# Minibinder design against a RelE/ParE family toxin

The binder covers a largely helical surface of a type II toxin-antitoxin system RelE/ParE family toxin from Pseudomonadota. A leucine-rich strip runs through this surface, with charged and polar residues at both ends.

Target sequence: MSVFKTKLFHDWQKKEDIPDKSLCSAIDEMSRGLIDANLGGGLVKKRIARPGAGKSSGFRTLLATNKNDKWFFVYGFAKNDRDNIENQEIQALKKLAAVLLGMDVIAINKLLADKELKEICKYEK

Starting minibinder, 72 residues: MSELEKLKEAFRNAYASLKKFFEARGYDIDDEKFEEAVENISDVSEAIYYEFKLLQKAIKFIFEEGDRRARQ

Folding the sequences together gives this model.
């Protein structure tokens, strides 16, 4: 199973001080079928709790996935900043999801080398 | 038409659509860099890679606009 995040998502994640561990826990839940919404076109929505639990809602993340061996974090927002995303934003993310899920390993490796993607949740024994 | 040439045509069409979008928001699009990218596409993987990079630019603009509206 391969988990990636786009550079755009990574920049947001670092601004919000979200650890990769929280993302990887969300992947484990989603691999067991715990997805908050299926938006179609390989785009899914997952809530992530805030570290240190406050009074505010946690984070909302959007992923491109085949619900099997490929997972790409593509967008995120805090509930405090936005209630939801607009339809034009969803449609743009669906186009991105189609491109990401259609990539072969050569295209993925080029994006990793160019730092447009980062791989996370690598488990070693 | 080969699959590679079909994908190059899709990339050109996406670029033409997004050029108007970017220019309307005050950003210049570098046609010379685009034509160089198309000329350097040698296989299906590279065509997909360049389409992703173009989409990432468009998504950045769309979401920056959405964030700006949400903060007003």
């Amino acid at each position: 199973m391969s988990v990636f995040k786009t550079k755009l998502f990574h920049d947001w994640q670092k601004k919000e001080d979200i650890p990769d561990k929280s993302l990887c826990s969300a992947i484990d839940e989603m691999s067991r079928g715990l997805i908050d919404a299926n938006l179609g076109g390989g785009l899914v929505k997952k809530r992530i709790a805030r570290p240190g639990a406050g009074k505010s809602s946690g984070f909302r993340t959007l992923l491109a996935t085949n619900k099997n061996d490929k997972w790409f974090f593509v967008y995120g927002f805090a509930k405090n900043d936005r209630d939801n995303i607009e339809n034009q934003e969803i449609q743009a993310l669906k186009k991105l999801a189609a491109v990401l899920l259609g990539m072969d390993v050569i295209a993925i490796n080029k994006l990793l080398a160019d730092k447009e993607l980062k791989e996370i949740c690598k488990y070693e024994k | 038409m080969s699959e590679l040439e079909k994908l190059k045509e899709a990339f050109r069409n996406a670029y033409a659509s997004l050029k108007k979008f970017f220019e309307a928001r005050g950003y210049d699009i570098d046609d010379e860099k685009f034509e160089e990218a198309v000329e350097n596409i040698s296989d299906v993987s590279e065509a997909i890679y360049y389409e992703f990079k173009l989409l990432q630019k468009a998504i950045k603009f769309i979401f920056e606009e959405g964030d700006r509206r949400a903060r007003q």

All structures and binding effects here are computed predictions, with no experimental measurements behind them.

The starting design docks through helix 3. Its Ile48, Phe52, Leu55 and Ile59 cover the hydrophobic strip. At one end, binder Ser45 and Tyr49 hydrogen-bond to target Asp104 and Asp114, respectively; at the other, binder Arg69 pairs with target Glu86. Each round edits the best binder so far, called the baseline.

## Helix 3 along the hydrophobic strip

Round 1 combines F52L and G66A, and computed binding goes down. In the baseline, binder Phe52 rests against target Leu96, Leu100, Leu111 and Glu116, while binder Gly66 grazes target Glu89. The variant cannot be placed reliably, so poorer filling by leucine is only a possible explanation.

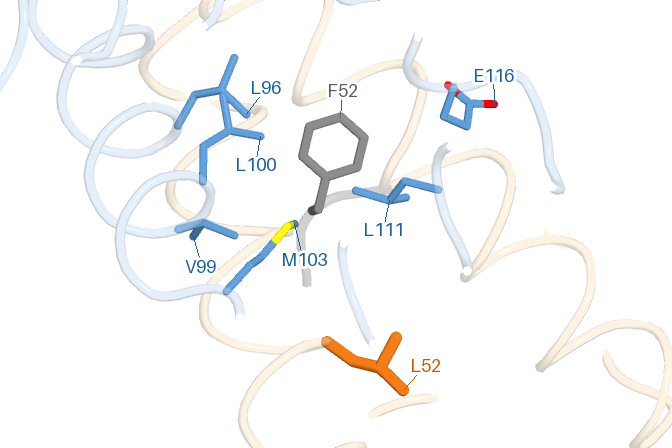
F52L is overlaid on the earlier pose near target Leu96, Leu100 and Leu111, with the old side chain gray, the new one orange and target residues blue. Throughout, dashed lines are the polar contacts of just the one model drawn; the discussion ignores those that don't recur across predictions.

Round 2 tries K53M and D67Y, leaving computed binding about level. Methionine lies closer against target Glu116, and tyrosine trades faint contacts with target Tyr75 and Arg82 for a hydrogen bond to target Asp81. The pose shifts without evident benefit, and the baseline stays.

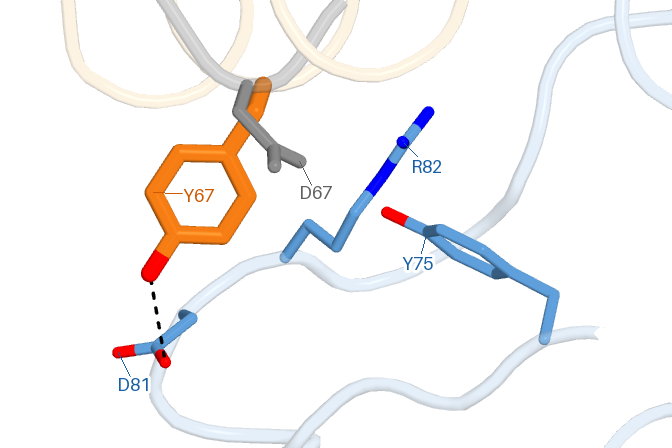
D67Y is shown with target Tyr75, Asp81 and Arg82.

Round 3 pairs I48Y with F63K for a predicted gain. Where isoleucine met target Met103, tyrosine also covers target Val99 and Gly102 and hydrogen-bonds to the glycine backbone. Binder Lys63 keeps target Tyr75, exchanging Glu89 and Leu93 for Trp12 and a hydrogen bond to the Gly76 backbone. The pose shifts, bringing binder Ile59 against target Tyr75 and letting binder Gln56 hydrogen-bond to target Thr6. Both new side chains offer a nonpolar body and a polar tip, and either may contribute. Both are carried forward.

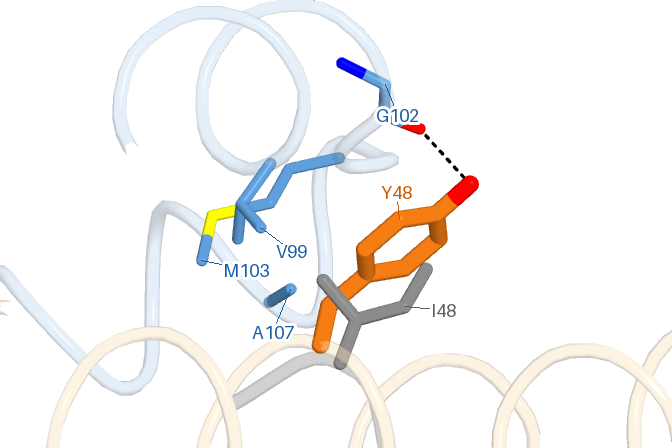
I48Y is shown with target Val99, Gly102 and Met103.

In round 4, F21Y, Y48F and L55F bring a large predicted loss. Phenylalanine at 48 lacks the hydroxyl for bonding to target Gly102. The other edits enlarge binder Leu55, beside target Lys95 and Leu96, and binder Phe21 on helix 1, beside target Gln88. Without a dependable pose, the cause remains open.

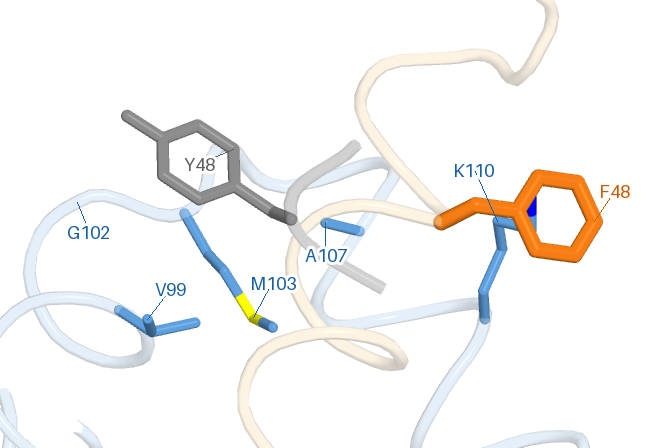
Y48F is overlaid on the earlier pose near target Val99, Gly102 and Met103.

Round 5 makes F52L and K60R, and computed binding falls. Binder Leu52 retains the target's leucine cluster and adds its Val99, but loses target Thr6, Met103 and Glu116. Binder Arg60 gains a salt bridge to target Asp11, while binder Lys53 loses one to target Glu116. The phenyl ring's broader reach may matter, though F52L is not tested alone.

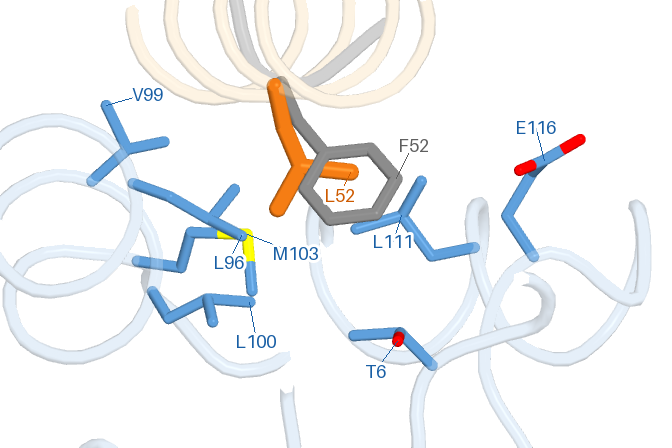
F52L is shown with target Thr6, Leu96, Leu100, Leu111 and Glu116.

## The polar rim and acidic end

Round 6 introduces E46P and A70D, and computed binding drops sharply. The original residues, at opposite ends of helix 3, only brush the target: Glu46 at target Lys110, and Ala70 at target Asp81 and Arg82. No reliable pose emerges. Proline might disturb the helix, or aspartate might repel target Asp81.

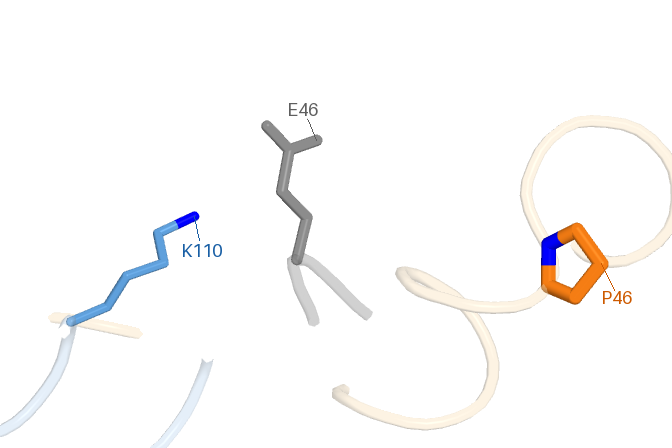
E46P is overlaid on the earlier pose near target Lys110.

With E46L and Q56I, round 7 gives a large predicted loss. Leucine removes a negative charge near target Lys110, and isoleucine cannot reproduce the hydrogen bond from binder Gln56 to target Thr6. These sites may prefer polar side chains, but the variant's placement is too uncertain to tell.

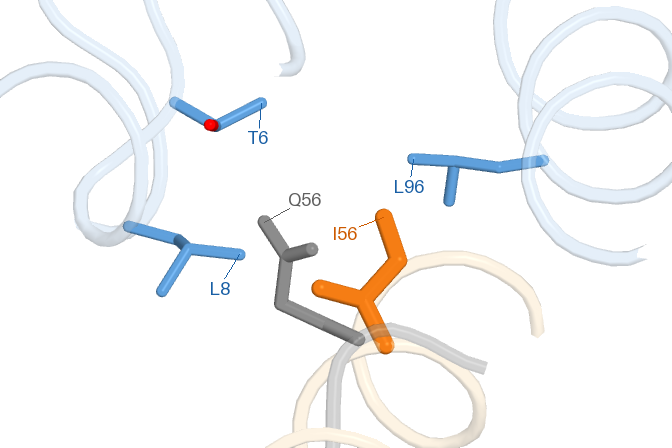
Q56I is overlaid on the earlier pose near target Thr6, Leu8 and Leu96.

Round 8 combines A10Q and G66R, and computed binding goes up. Where glycine offered no side chain, binder Arg66 forms salt bridges with target Glu86 and Glu89, despite approaching the positive target Arg82. Binder Gln10 on helix 1 merely grazes target Val99, so charge pairing is the likelier explanation, though it is not isolated. Binder Gln56 trades its bond to target Thr6 for contact with target Leu96, suggesting that bond is dispensable. Both edits join the baseline.

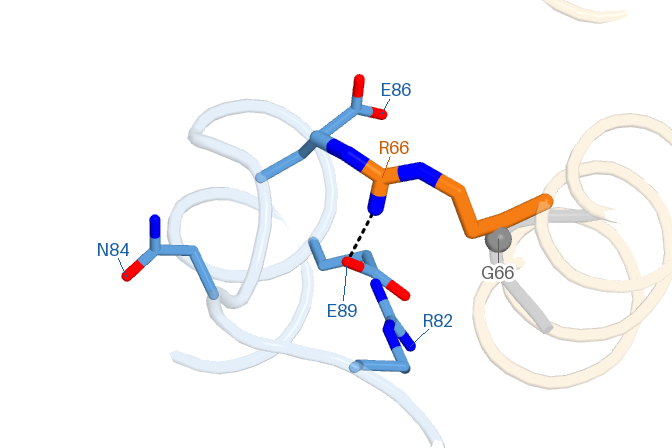
G66R is shown with target Arg82, Glu86 and Glu89.

## The central patch and its flanks

Round 9 tests D43S and F52Y, with essentially no change in computed binding. Binder Tyr52 preserves the ring's hydrophobic contacts and hydrogen-bonds to the backbone of target Glu116. Loop position 43 makes no lasting contact either way. The new bond may only repay the cost of taking a hydroxyl out of water. Neither edit is kept.

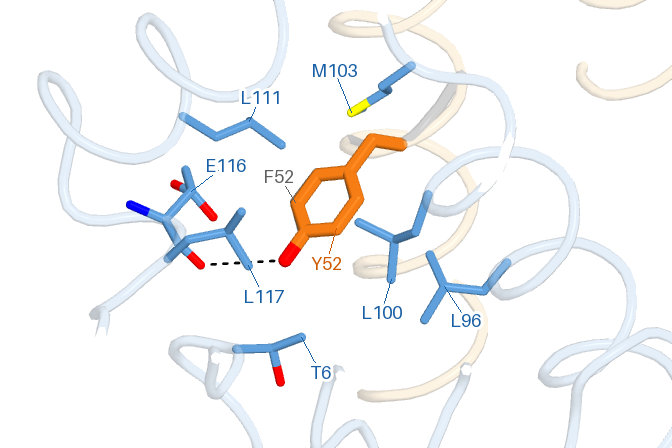
F52Y is shown with target Leu96, Leu100, Leu111 and Glu116.

Round 10 brings R25M, S45V and K63R, and a steep predicted loss follows. Valine cannot make the hydrogen bond from binder Ser45 to target Asp104, and arginine puts a bulkier tip where binder Lys63 meets target Tyr75. Binder Arg25 only skims target Gln88 in the baseline. The variant has no trustworthy pose to distinguish these effects.

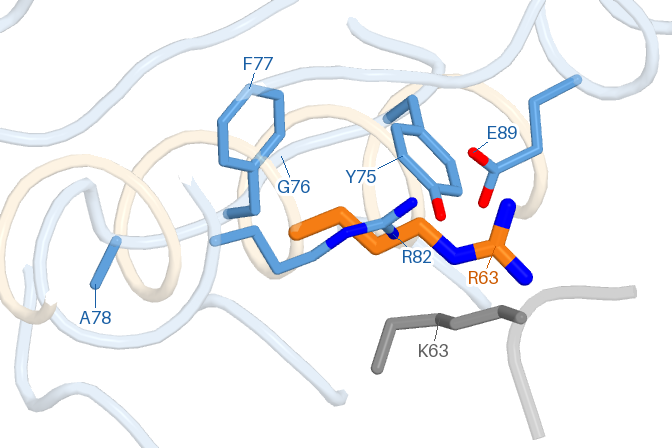
K63R is overlaid on the earlier pose near target Tyr75, Gly76 and Arg82.

In round 11, F21V, E46Q and Y48F lower computed binding. Binder Val21 still reaches target Gln88, and binder Gln46 lightly touches target Lys110. Binder Phe48 keeps the tyrosine's neighbors but loses the bond to target Gly102. That suggests a role for the hydroxyl, although the salt bridge from binder Arg66 to target Glu89 also disappears.

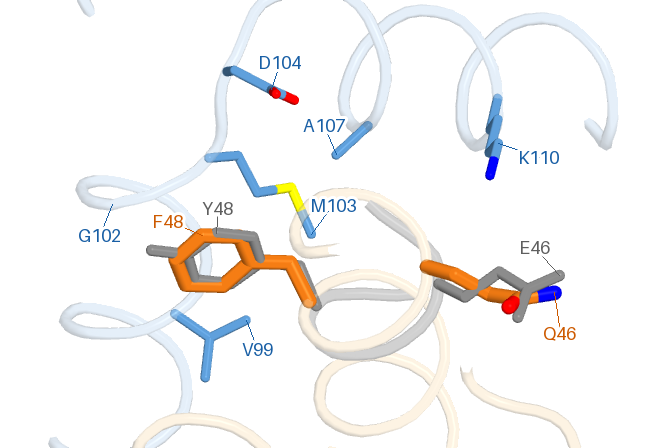
Y48F and E46Q are shown with target Val99, Gly102, Met103 and Lys110.

Round 12 applies Y48A and I62L for a predicted loss. Binder Ala48 reaches only target Met103, giving up target Val99 and Gly102. Binder Leu62 keeps target Glu89 and adds Gln88, while binder Lys53 loses its salt bridge. The added contact apparently cannot compensate for those removed.

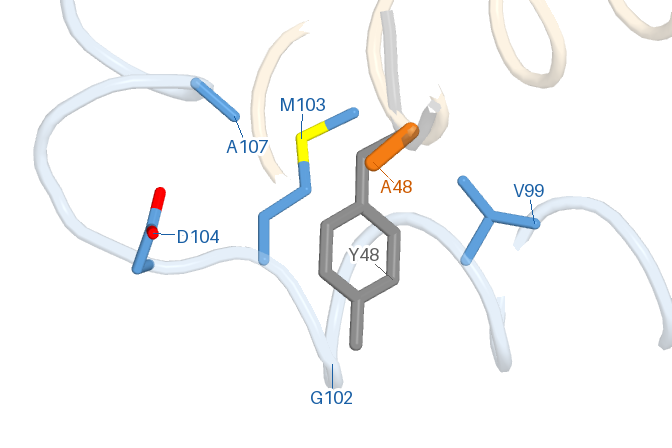
Y48A is shown with target Val99, Gly102 and Met103.

Round 13 installs S45W, E46W and R66W, and computed binding goes far down. Tryptophan replaces the small serine bonded to target Asp104, an adjacent glutamate with no stable contact, and the arginine paired with target Glu86 and Glu89. Crowding and lost charge pairing are plausible, but the docking is unresolved.

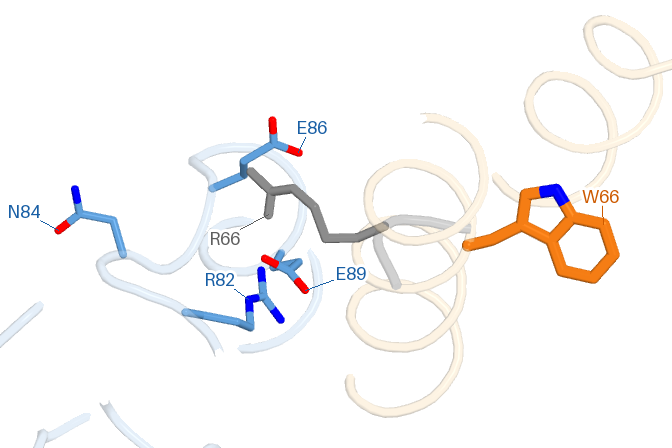
R66W is overlaid on the earlier pose near target Arg82, Glu86 and Glu89.

Y48F and K60P, in round 14, produce a large predicted loss. The bond to target Gly102 again vanishes. Binder Pro60 still touches target Leu8, but proline lacks the backbone hydrogen that a mid-helix position needs. Distortion could explain why binder Phe21, Gln56 and Ile59 lose contact with target Gln88, Leu96 and Ala92, respectively.

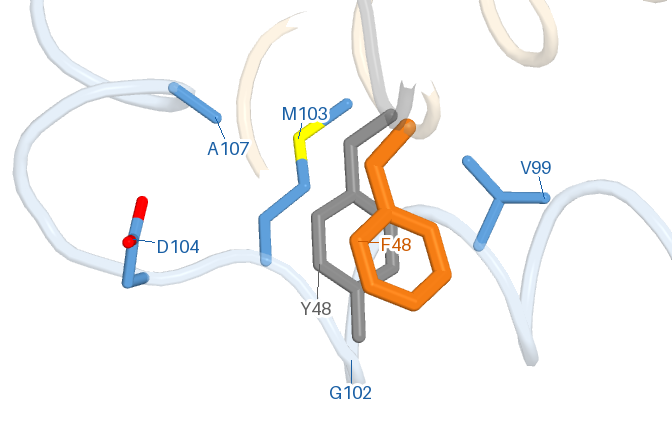
Y48F is shown with target Val99, Gly102 and Met103.

Round 15 combines R25Q, Y48V and Q56L, and computed binding falls steeply. Valine has neither the reach nor the hydroxyl of binder Tyr48. The other edits alter side chains beside target Gln88 and Leu96. No convincing pose is available to apportion the loss.

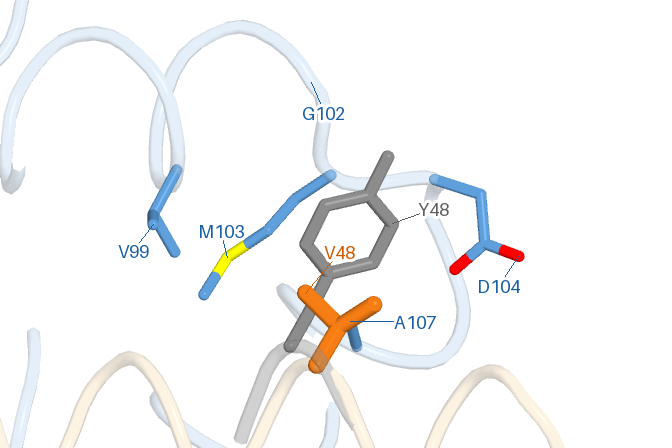
Y48V is shown with target Val99, Gly102 and Met103.

## The supporting helices and the middle of helix 3

Round 16 makes F21L and A24E on helix 1 and A37F on helix 2, yielding a predicted gain. None of the new residues holds a steady target contact. Position 21 gives up target Gln88, binder Gln56 leaves target Leu96, and binder Arg66 loses its bridge to target Glu89. The contacts do not explain the gain; better support within the binder's own fold is one possibility. All three edits enter the baseline.

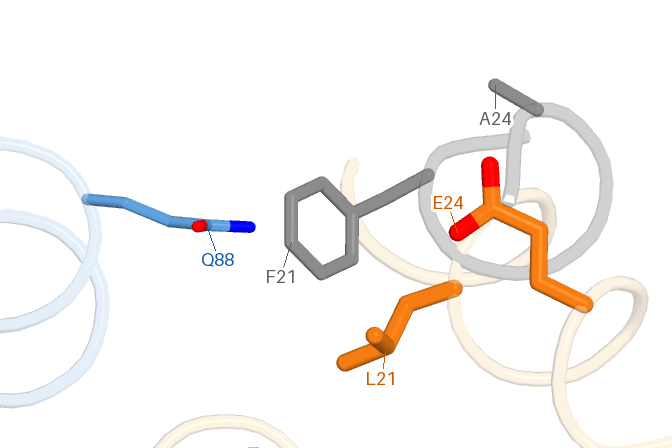
F21L and A24E are shown with target Gln88.

Round 17 tries F52Y, I59V and I62A, and the predicted loss is large. Binder Tyr52 again bonds to the target Glu116 backbone. However, binder Val59 no longer reaches target Ala92 or Leu96, and binder Ala62 loses target Gln88. Since F52Y is tolerated in round 9, the shortened side chains are the likelier cause.

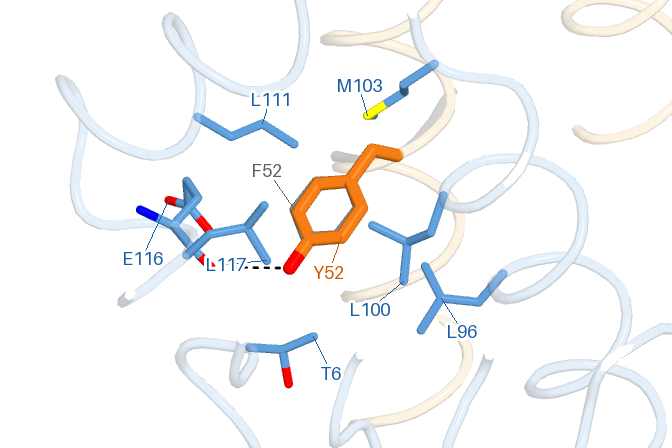
F52Y is shown with target Thr6, Leu96, Met103 and Glu116.

In round 18, K33E, F52Y and Q56I send computed binding sharply down. Position 33 on helix 2 stays off the interface, and binder Tyr52 repeats its backbone bond. Position 56 switches from target Leu8 to Leu96, while binder Lys63 loses its packing against target Trp12 and Tyr75. The branched isoleucine may reseat the helix, though the charge reversal could also contribute.

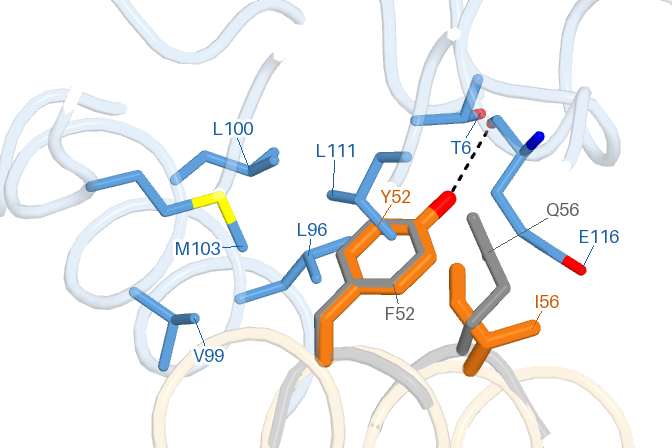
F52Y and Q56I are shown with target Thr6, Leu96, Leu100 and Glu116.

## The interface as a whole

The best design comes from round 16. It carries A10Q, F21L, A24E, A37F, I48Y, F63K and G66R, with a large predicted gain over the start and a confidently modelled interface.

Final sequence: MSELEKLKEQFRNAYASLKKLFEERGYDIDDEKFEEFVENISDVSEAYYYEFKLLQKAIKFIKEERDRRARQ

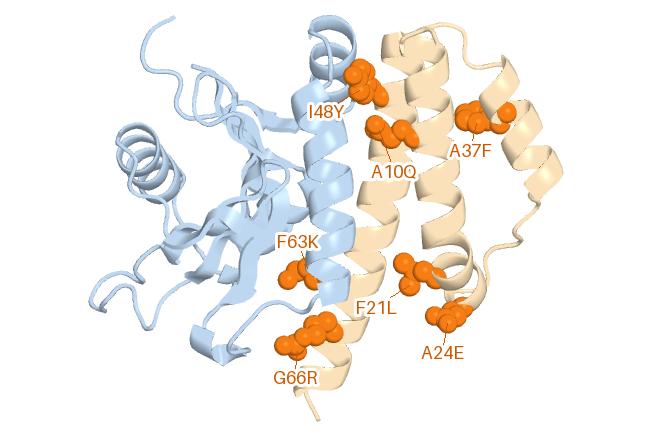
The final complex shows the target in pale blue and the binder in pale orange, with side chains that differ from the start as orange spheres.

The predictions favor a continuous helix with a hydrophobic center and polar anchors at both ends. In the center, they favor an aromatic ring at binder position 52 against target Leu96, Leu100 and Leu111, where tyrosine offers no evident advantage over phenylalanine. Full-sized aliphatic side chains at binder Leu55, Ile59 and Ile62 continue that face.

At one end, the preferred binder uses Tyr48 to cover target Val99 and Met103 while bonding to the target Gly102 backbone. Binder Ser45 and Tyr49 supply hydroxyls for target Asp104 and Asp114, and binder Lys53 pairs with target Glu116. At the other end, long positive side chains are favored: binder Lys63 reaches the target Gly76 backbone, and binder Arg66 and Arg69 meet target Glu86. Binder Leu21, Glu24 and Phe37 are worth keeping as a set, although their role is unexplained.

The predictions disfavor replacing binder Tyr48, shrinking positions 52, 59 or 62, placing hydrophobic residues at 45, 46 or 56, and putting proline in helix 3. Every round combines edits, so each of these single-position preferences remains an inference.